Scientist: The target is a bacterial anti-sigma factor antagonist, with this sequence: MIGVKGLFSVKDFFWEYIVKLDKREEKGVMIVTASEKIDGITSPELENFLTDLIQKTTSNIILDCSDLKYISSAGLRVVLVTAKKLRAQNRELFLSGLNGPAKDVFQLSGFYSILKIFDTTAQALEQE

The starting nanobody, numbered sequentially along its chain, is: EVQLVESGGGLVQAGGSLRLSCVASGIAFKRELLAWYRQPPGNERDWVATIFLDLKIEADSVKGRFTVSRDNAKNTLYLQMNSLEPEDTATYYCWDLDQKIWGQGTLVTVSS

The two are predicted to dock like this:
């Protein structure tokens, strides 16, 4: 698509390699929204974002996956490491909103048995 | 071409043990997430165990009786099954997350 007038520019192509991360606090819990793709290219950005958040906060963390389209084993590694870091501090990582192919990855890997995963962020917020 | 081949199934009496193997062939030597599933006769495939990095997890129905392990030098995933029960009768499959492939399966039959 690059190189033809009226088609995708180089900026559009580069943008597709960036995971979108946002944070907010609700009811004393930090909520991180991860959008687009978490793979070998984008997972370091997620890891840095979560590591910084863990160091600056004391609450549980919800990873809202409602806009997450894809996750690879590299992304699963970040999720697992984050959950382990939080548990070492008597905190929990909750996941919410998984759908489509990303949900399939968590289900087929058996991660539903070891992670606290909820259909919605509202449900995750009801946890302590 | 990457392939997964399960072996070690067979007929065993309740209370017995079996060790299943899943050998990976092809160029994918470093496998990050590998899992065992089983399909009881007439039922859906059920998750049994996963090995990922240094994490080993087993389904509640087999915890304490089954242990997943691997030998990276042999590109082999193992499932040690102890204290087998008739309910463990199934075709056992291994699965590779990154390659998104299944093995052909190995049948385990546990008799009373």
């Amino acid at each position: 698509m690059i190189g033809v007038k009226g088609l995708f520019s180089v900026k559009d192509f580069f943008w597709e390699y960036i995971v979108k991360l946002d944070k907010r606090e609700e009811k004393g819990v930090m909520i991180v929204t991860a959008s687009e793709k978490i793979d070998g290219i984008t997972s370091p950005e997620l890891e840095n974002f979560l590591t910084d958040l863990i160091q600056k906060t004391t609450s549980n963390i919800i990873l809202d996956c409602s806009d997450l389209k894809y996750i690879s084993s590299a992304g699963l590694r970040v999720v697992l490491v984050t959950a382990k870091k939080l548990r070492a501090q008597n905190r929990e990582l909750f996941l919410s909103g998984l759908n489509g192919p990303a949900k399939d990855v968590f289900q087929l890997s058996g991660f539903y048995s070891i992670l606290k995963i909820f259909d919605t962020t509202a449900q995750a917020l009801e946890q302590e | 071409e990457v392939q997964l081949v399960e072996s070690g199934g067979g007929l065993v009496q309740a209370g017995g043990s079996l060790r299943l193997s899943c050998v990976a062939s092809g160029i994918a030597f470093k496998r990050e997430l590998l899992a065992w599933y089983r399909q009881p006769p007439g039922n859906e495939r059920d998750w049994v165990a996963t090995i990922f990095l240094d994490l080993k997890i087993e389904a509640d129905s087999v915890k304490g009786r089954f242990t997943v392990s691997r030998d990276n030098a042999k590109n082999t995933l193992y499932l040690q099954m102890n204290s087998l029960e008739p309910e463990d009768t199934a075709t056992y499959y291994c699965w590779d997350l990154d390659q998104k492939i299944w093995g052909q399966g190995t049948l385990v039959t546990v008799s009373s």

All structures and binding outcomes here come from computation, not measurement.

What does K to R at position 100 of the binder do?

Colleague: It is expected to help, and this variant becomes the reference. The lysine in CDR3 only grazes the target's Y70, whereas arginine rests against it and forms a hydrogen bond. Its broad, flat guanidinium group probably suits an aromatic neighbor better.

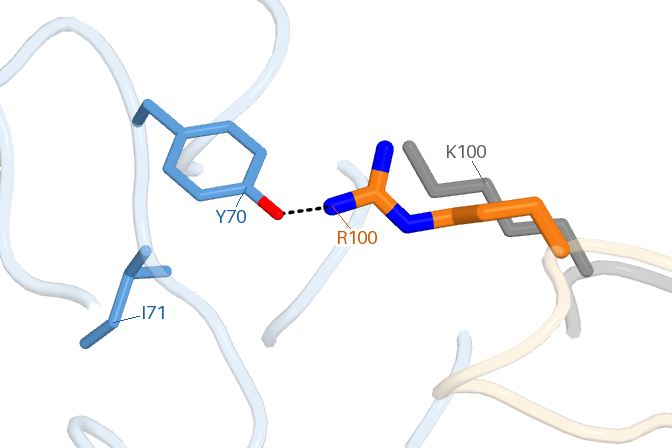
K to R at position 100 beside target Y70 and I71, with the old side chain gray, the new one orange and target residues blue. Dashes in these pictures mark polar contacts in a single prediction; the text follows the consensus of the predictions, so the two can differ.

Scientist: How about L to M at position 55 with W to M at position 95?

Colleague: The pair is predicted to diminish binding, so the reference stays. In CDR2, M55 keeps leucine's contacts with target L80 and I114 and adds F111. In CDR3, however, M95 loses tryptophan's hold on target L108, and binder L97 moves from target S73 and V105 to L108 and S109. Losing the broad ring may be the cost, though neither mutation appears alone.

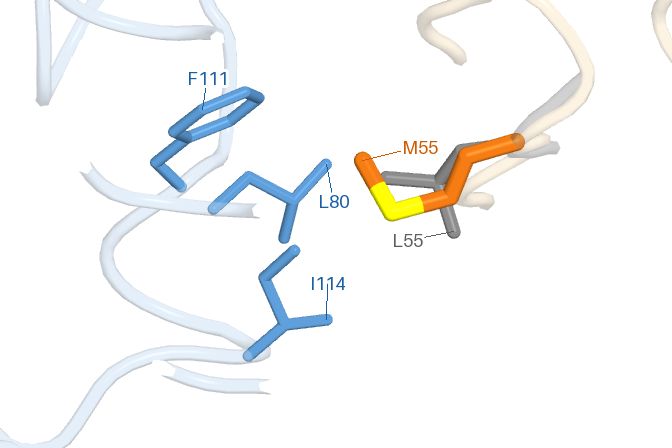
L to M at position 55, with target L80, F111 and I114.

Scientist: And L to P at position 53?

Colleague: That is expected to hurt. This CDR2 leucine lies against target R77, while proline makes no lasting contact. Binder D54 gains a salt bridge to R77, but binder L33, T50 and F52 each lose a contact. Proline's constrained backbone may unsettle the loop.

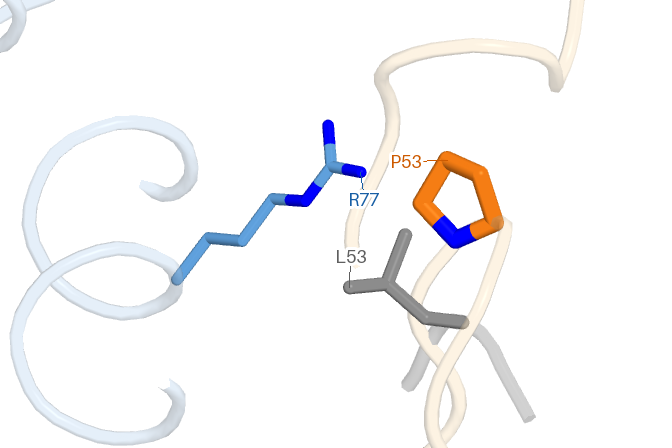
L to P at position 53, with target R77.

Scientist: What happens with L to F at position 55 and L to S at position 97?

Colleague: A large predicted loss. F55 still meets target L80 but trades I114 for K84. The small, polar S97 only brushes target V105 and S109, where leucine sat against S73 and V105. Either change could weaken the fit.

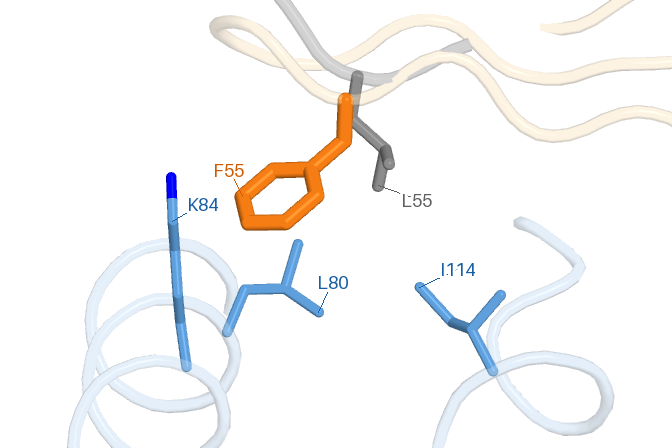
L to F at position 55, with target L80, K84 and I114.

Scientist: Take L to Q at position 33, F to H at position 52 and D to T at position 54.

Colleague: They are expected to hurt badly, and no reliable bound arrangement emerges. In the reference, binder L33 in CDR1 touches target S109, and F52 in CDR2 spans target S73, L76, R77, L80 and F111. Binder D54 hardly reaches target K84. Putting polar groups on a largely hydrophobic surface is a plausible cause.

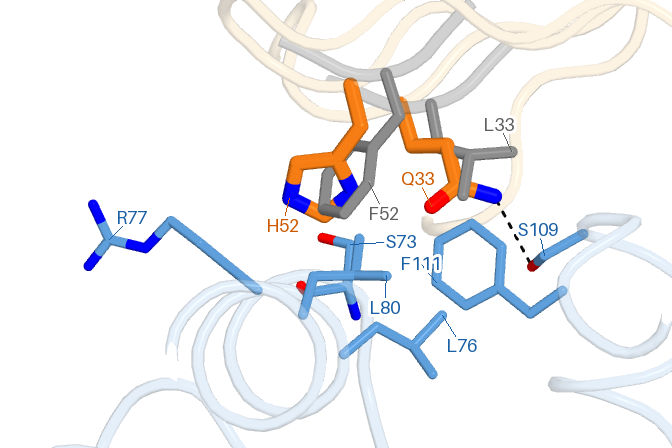
F to H at position 52 and L to Q at position 33, with target S73, L76, R77, L80, S109 and F111.

Scientist: What about A to F at position 35, F to S at position 52 and D to Q at position 98?

Colleague: Predicted binding falls sharply, and the binder shifts on the target. F35 reaches target S109 and F111, which alanine does not, but S52 retains only R77. Q98 preserves aspartate's hydrogen bond to target S73. Framework residues Y37 and W47 lose their packing against target L108 and G110, so the new ring may come at the expense of existing contacts.

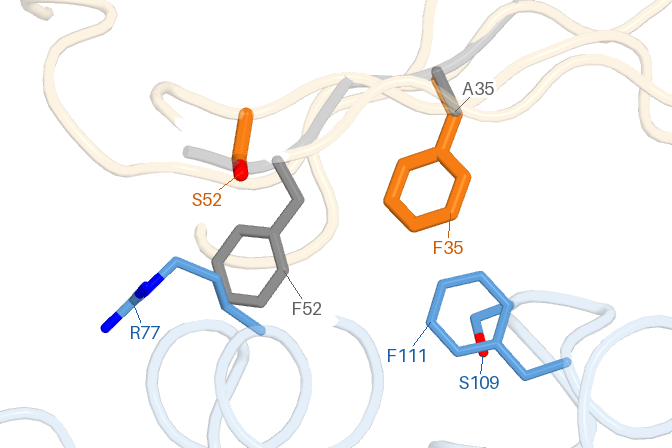
F to S at position 52 and A to F at position 35 near target R77, S109 and F111, with the old binder laid onto the new pose.

Scientist: Suppose we combine E to P at position 32, F to Y at position 52 and D to E at position 98.

Colleague: That gives a large predicted loss, with no dependable pose. Binder E32 and D98 both hydrogen-bond to target S73 in the reference. Proline cannot supply that side-chain bond, and tyrosine adds a hydroxyl where F52 meets hydrophobic residues, but the blame cannot be assigned.

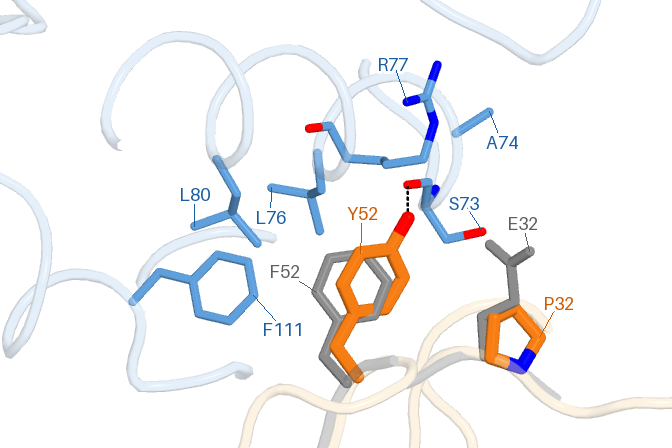
F to Y at position 52 and E to P at position 32, with target S73, A74, L76, R77, L80 and F111.

Scientist: What does L to P at position 55 do alone?

Colleague: It is predicted to diminish binding greatly. Proline keeps target L80 but exchanges I114 for R77. Binder E32 gains a salt bridge to R77, yet binder L33 and T50 lose packing on target S109. Leucine's reach and freer backbone probably help seat CDR2.

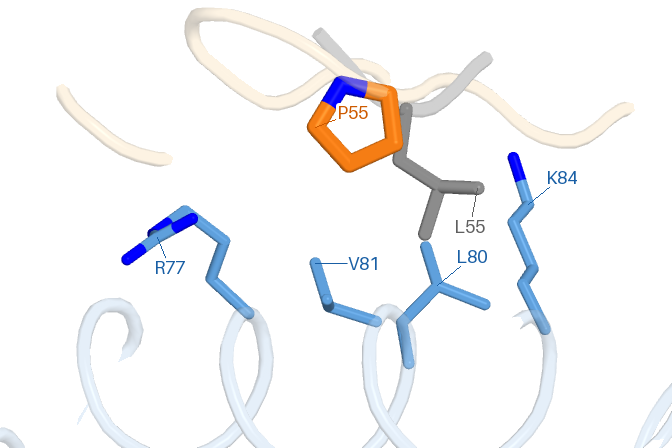
L to P at position 55 near target R77, L80, V81 and K84, with the old binder laid onto the new pose.

Scientist: How does the step with L to T at position 33, L to V at position 55 and R to I at position 100 fare?

Colleague: It is expected to hurt considerably. T33 swaps packing on target S109 for a hydrogen bond to S73. The shorter V55 holds target L80 but misses I114, and I100 gives up arginine's interactions with target Y70. The new bond apparently cannot offset those losses.

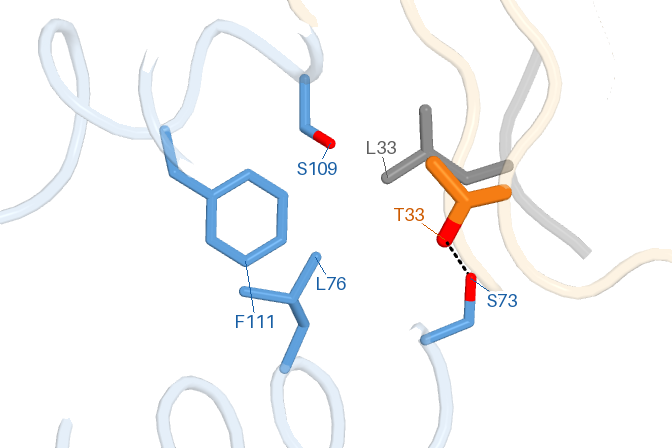
L to T at position 33, with target S73, L76, S109 and F111.

Scientist: And L to V at position 33, T to I at position 50 and R to I at position 100?

Colleague: The predicted loss is large, and the complex cannot be placed with confidence. In the reference, T50 in CDR2 hydrogen-bonds to the backbone of target S109, and R100 to target Y70. Isoleucine's side chain can make neither bond, while valine shortens position 33's reach toward S109. Any of these could matter.

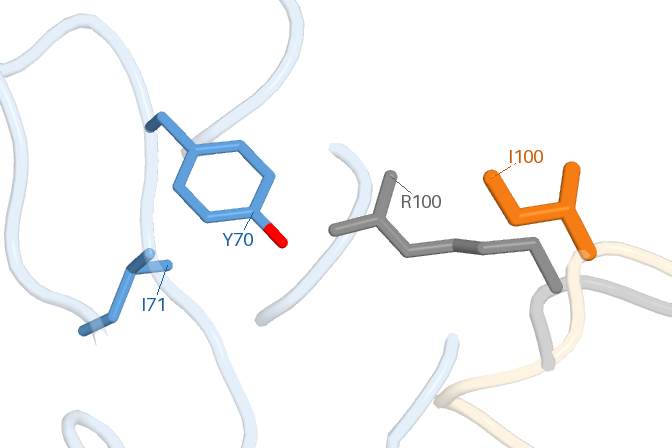
R to I at position 100 near target Y70 and I71, with the variant laid onto the earlier design's pose.

Scientist: What comes of F to W at position 52, L to I at position 53 and I to M at position 57?

Colleague: Binding is predicted to drop steeply, with no trustworthy pose. Tryptophan may be too bulky for the place F52 occupies beside target L76 and L80. But the step also alters the residues touching target R77, G110 and I114, so crowding is only a guess.

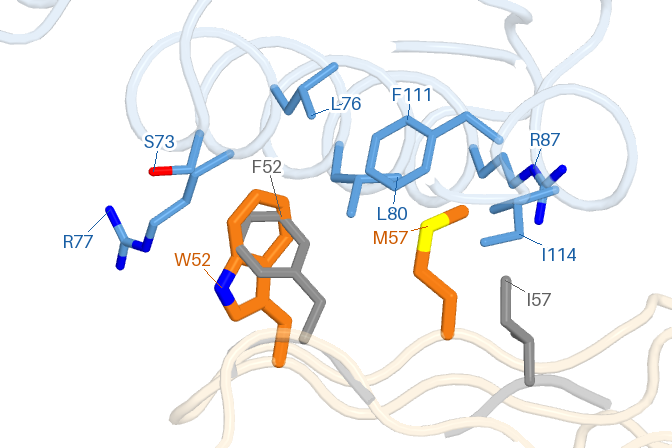
F to W at position 52 and I to M at position 57, with target S73, L76, R77, L80, R87, F111 and I114.

Scientist: What about E to D at position 32?

Colleague: It is predicted to boost binding and joins R100 in the new reference. The shorter CDR1 side chain loses glutamate's hydrogen bond to target S73 and makes no persistent contact. Binder T50 also loses packing on target S109. The contacts don't explain this gain.

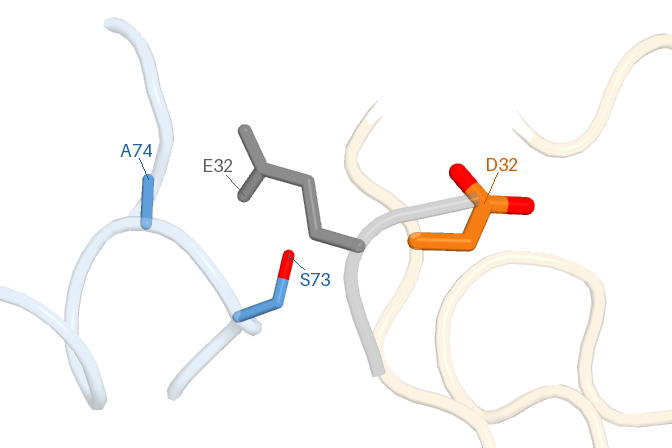
E to D at position 32, with target S73 and A74.

Scientist: Consider L to V at position 33, T to S at position 50 and L to V at position 97.

Colleague: Together they are expected to hurt substantially. V33 keeps target S109 and F111 and adds a backbone hydrogen bond to S73, while S50 preserves the bond to S109. V97 only skims the target, where leucine met S73 and V105, and binder L55 loses target F111. Three smaller side chains may fit more loosely, but the contacts scarcely explain so large a drop.

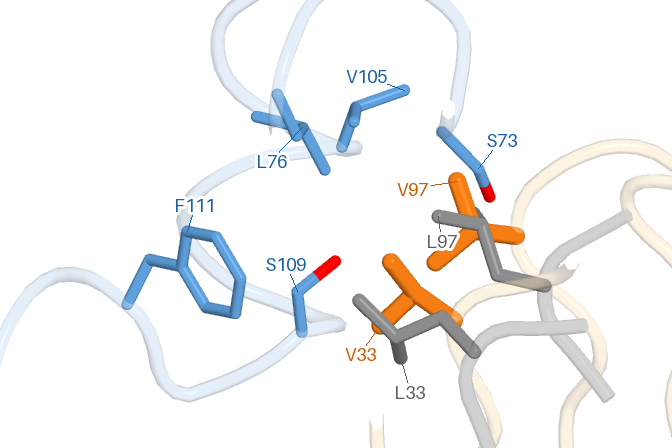
L to V at positions 33 and 97, with target S73, L76, V105, S109 and F111.

Scientist: How about F to V at position 52 with E to Y at position 58?

Colleague: That is a predicted gain, and both are carried forward. In the current reference F52 touches target S73, L76 and R77, and valine adds L80 and F111. Y58 in CDR2 just brushes target I114, where glutamate has no stable contact. Binder W47 gains target S109 and I114, though other contacts lapse. A compact hydrophobic residue may let the surfaces settle closer, but Y58 could share the credit.

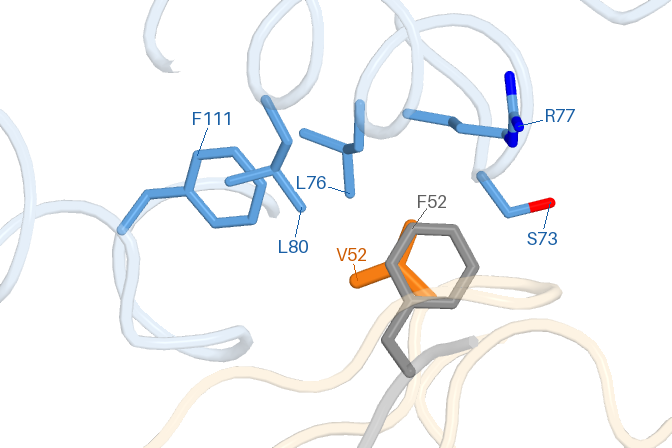
F to V at position 52, with target S73, L76, R77, L80 and F111.

Scientist: What follows from L to E at position 53, L to T at position 97 and D to E at position 98?

Colleague: The set is expected to help and becomes the reference. E53 still lies along target R77 and adds a salt bridge, which leucine cannot. D98 has no lasting contact by now, whereas the longer E98 hydrogen-bonds to both the side chain and backbone of target S73. T97 gives up leucine's packing on target L108 and S109, and binder V52 loses target L76 and L80. The polar bonds plausibly compensate, although E98 also appears in an earlier predicted loss.

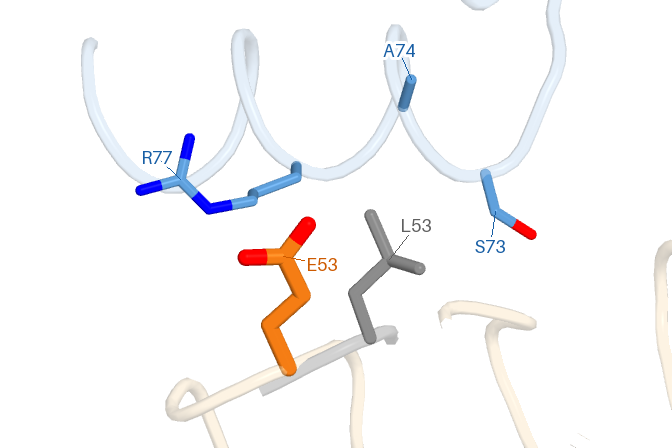
L to E at position 53, with target S73, A74 and R77.

Scientist: And L to N at position 33, V to G at position 52 and L to G at position 55?

Colleague: They are predicted to diminish binding severely, leaving no credible pose. These residues cover target S73, L76, R77, L80 and S109 in the reference. A polar asparagine and two glycines probably strip away too much hydrophobic surface and may loosen CDR2.

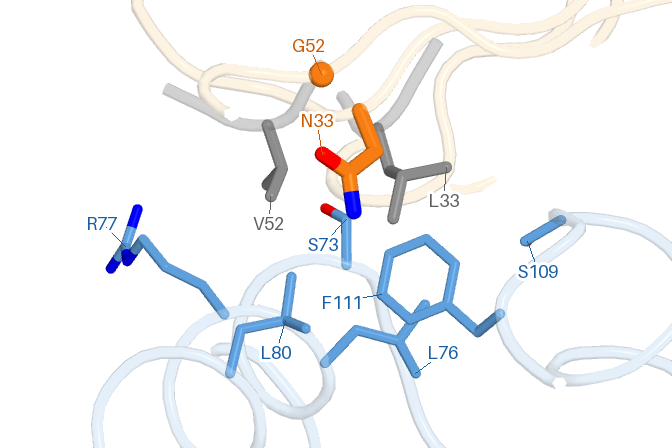
L to N at position 33 and V to G at position 52, with target S73, L76, R77, L80, S109 and F111.

Scientist: What about T to D at position 50, D to E at position 54 and I to V at position 57?

Colleague: A large predicted loss, so the reference stands. D50 loses threonine's hydrogen bond to the backbone of target S109 and puts a charge near F111 and I114, which is probably unfavorable. V57 keeps target I114 but loses L80, and E54 loses a faint contact with target R77. Binder L33 also lets go of target S109.

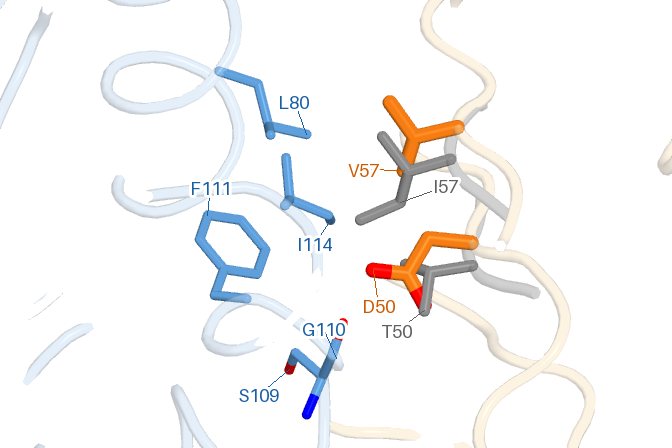
I to V at position 57 and T to D at position 50, with target L80, S109, G110, F111 and I114.

Scientist: Which design comes out best overall?

Colleague: The one carrying D32, V52, E53, Y58, T97, E98 and R100. Its predicted binding is far better than the start's, and its modelled interface is confident. Its sequence is: EVQLVESGGGLVQAGGSLRLSCVASGIAFKRDLLAWYRQPPGNERDWVATIVEDLKIYADSVKGRFTVSRDNAKNTLYLQMNSLEPEDTATYYCWDTEQRIWGQGTLVTVSS

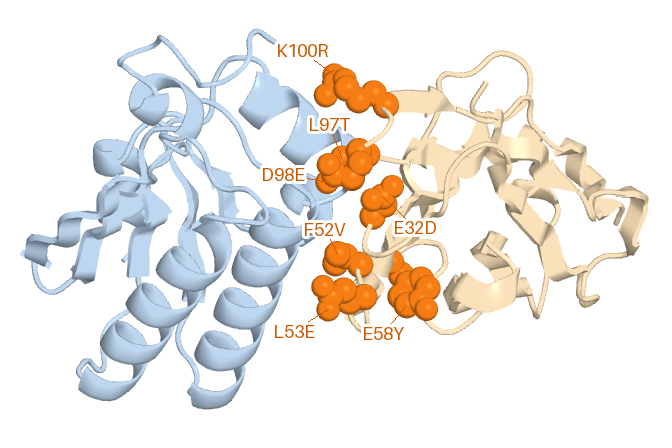
The whole final complex, with the target pale blue, the binder pale orange and side chains that differ from the start as orange spheres.

Scientist: So what does this target want from a binder?

Colleague: The predictions favor hydrophobic cover for its mostly helical site. Binder L33 covers target S73, L76 and S109, a compact V52 meets S73 and R77, and L55 and I57 cover L80, with I57 also reaching I114. Aromatic binder residues Y37, W95 and W102 surround target L108, while W47 lies against G110, S113 and I114. Of these aromatics, only W95 is ever varied.

They also favor well-placed polar partners: glutamate at binder position 53 for target R77, glutamate at 98 for S73, and hydroxyls at 37 and 50 for the backbone of L108 and S109. R100 and D32 each bring a predicted gain alone, though neither is among the final interface's main contacts.

The predictions argue against proline at binder positions 53 and 55. More tentatively, since these changes come in combinations, they disfavor replacing L33 or L55, putting polar or bulkier residues at 52, and losing the hydroxyl at 50.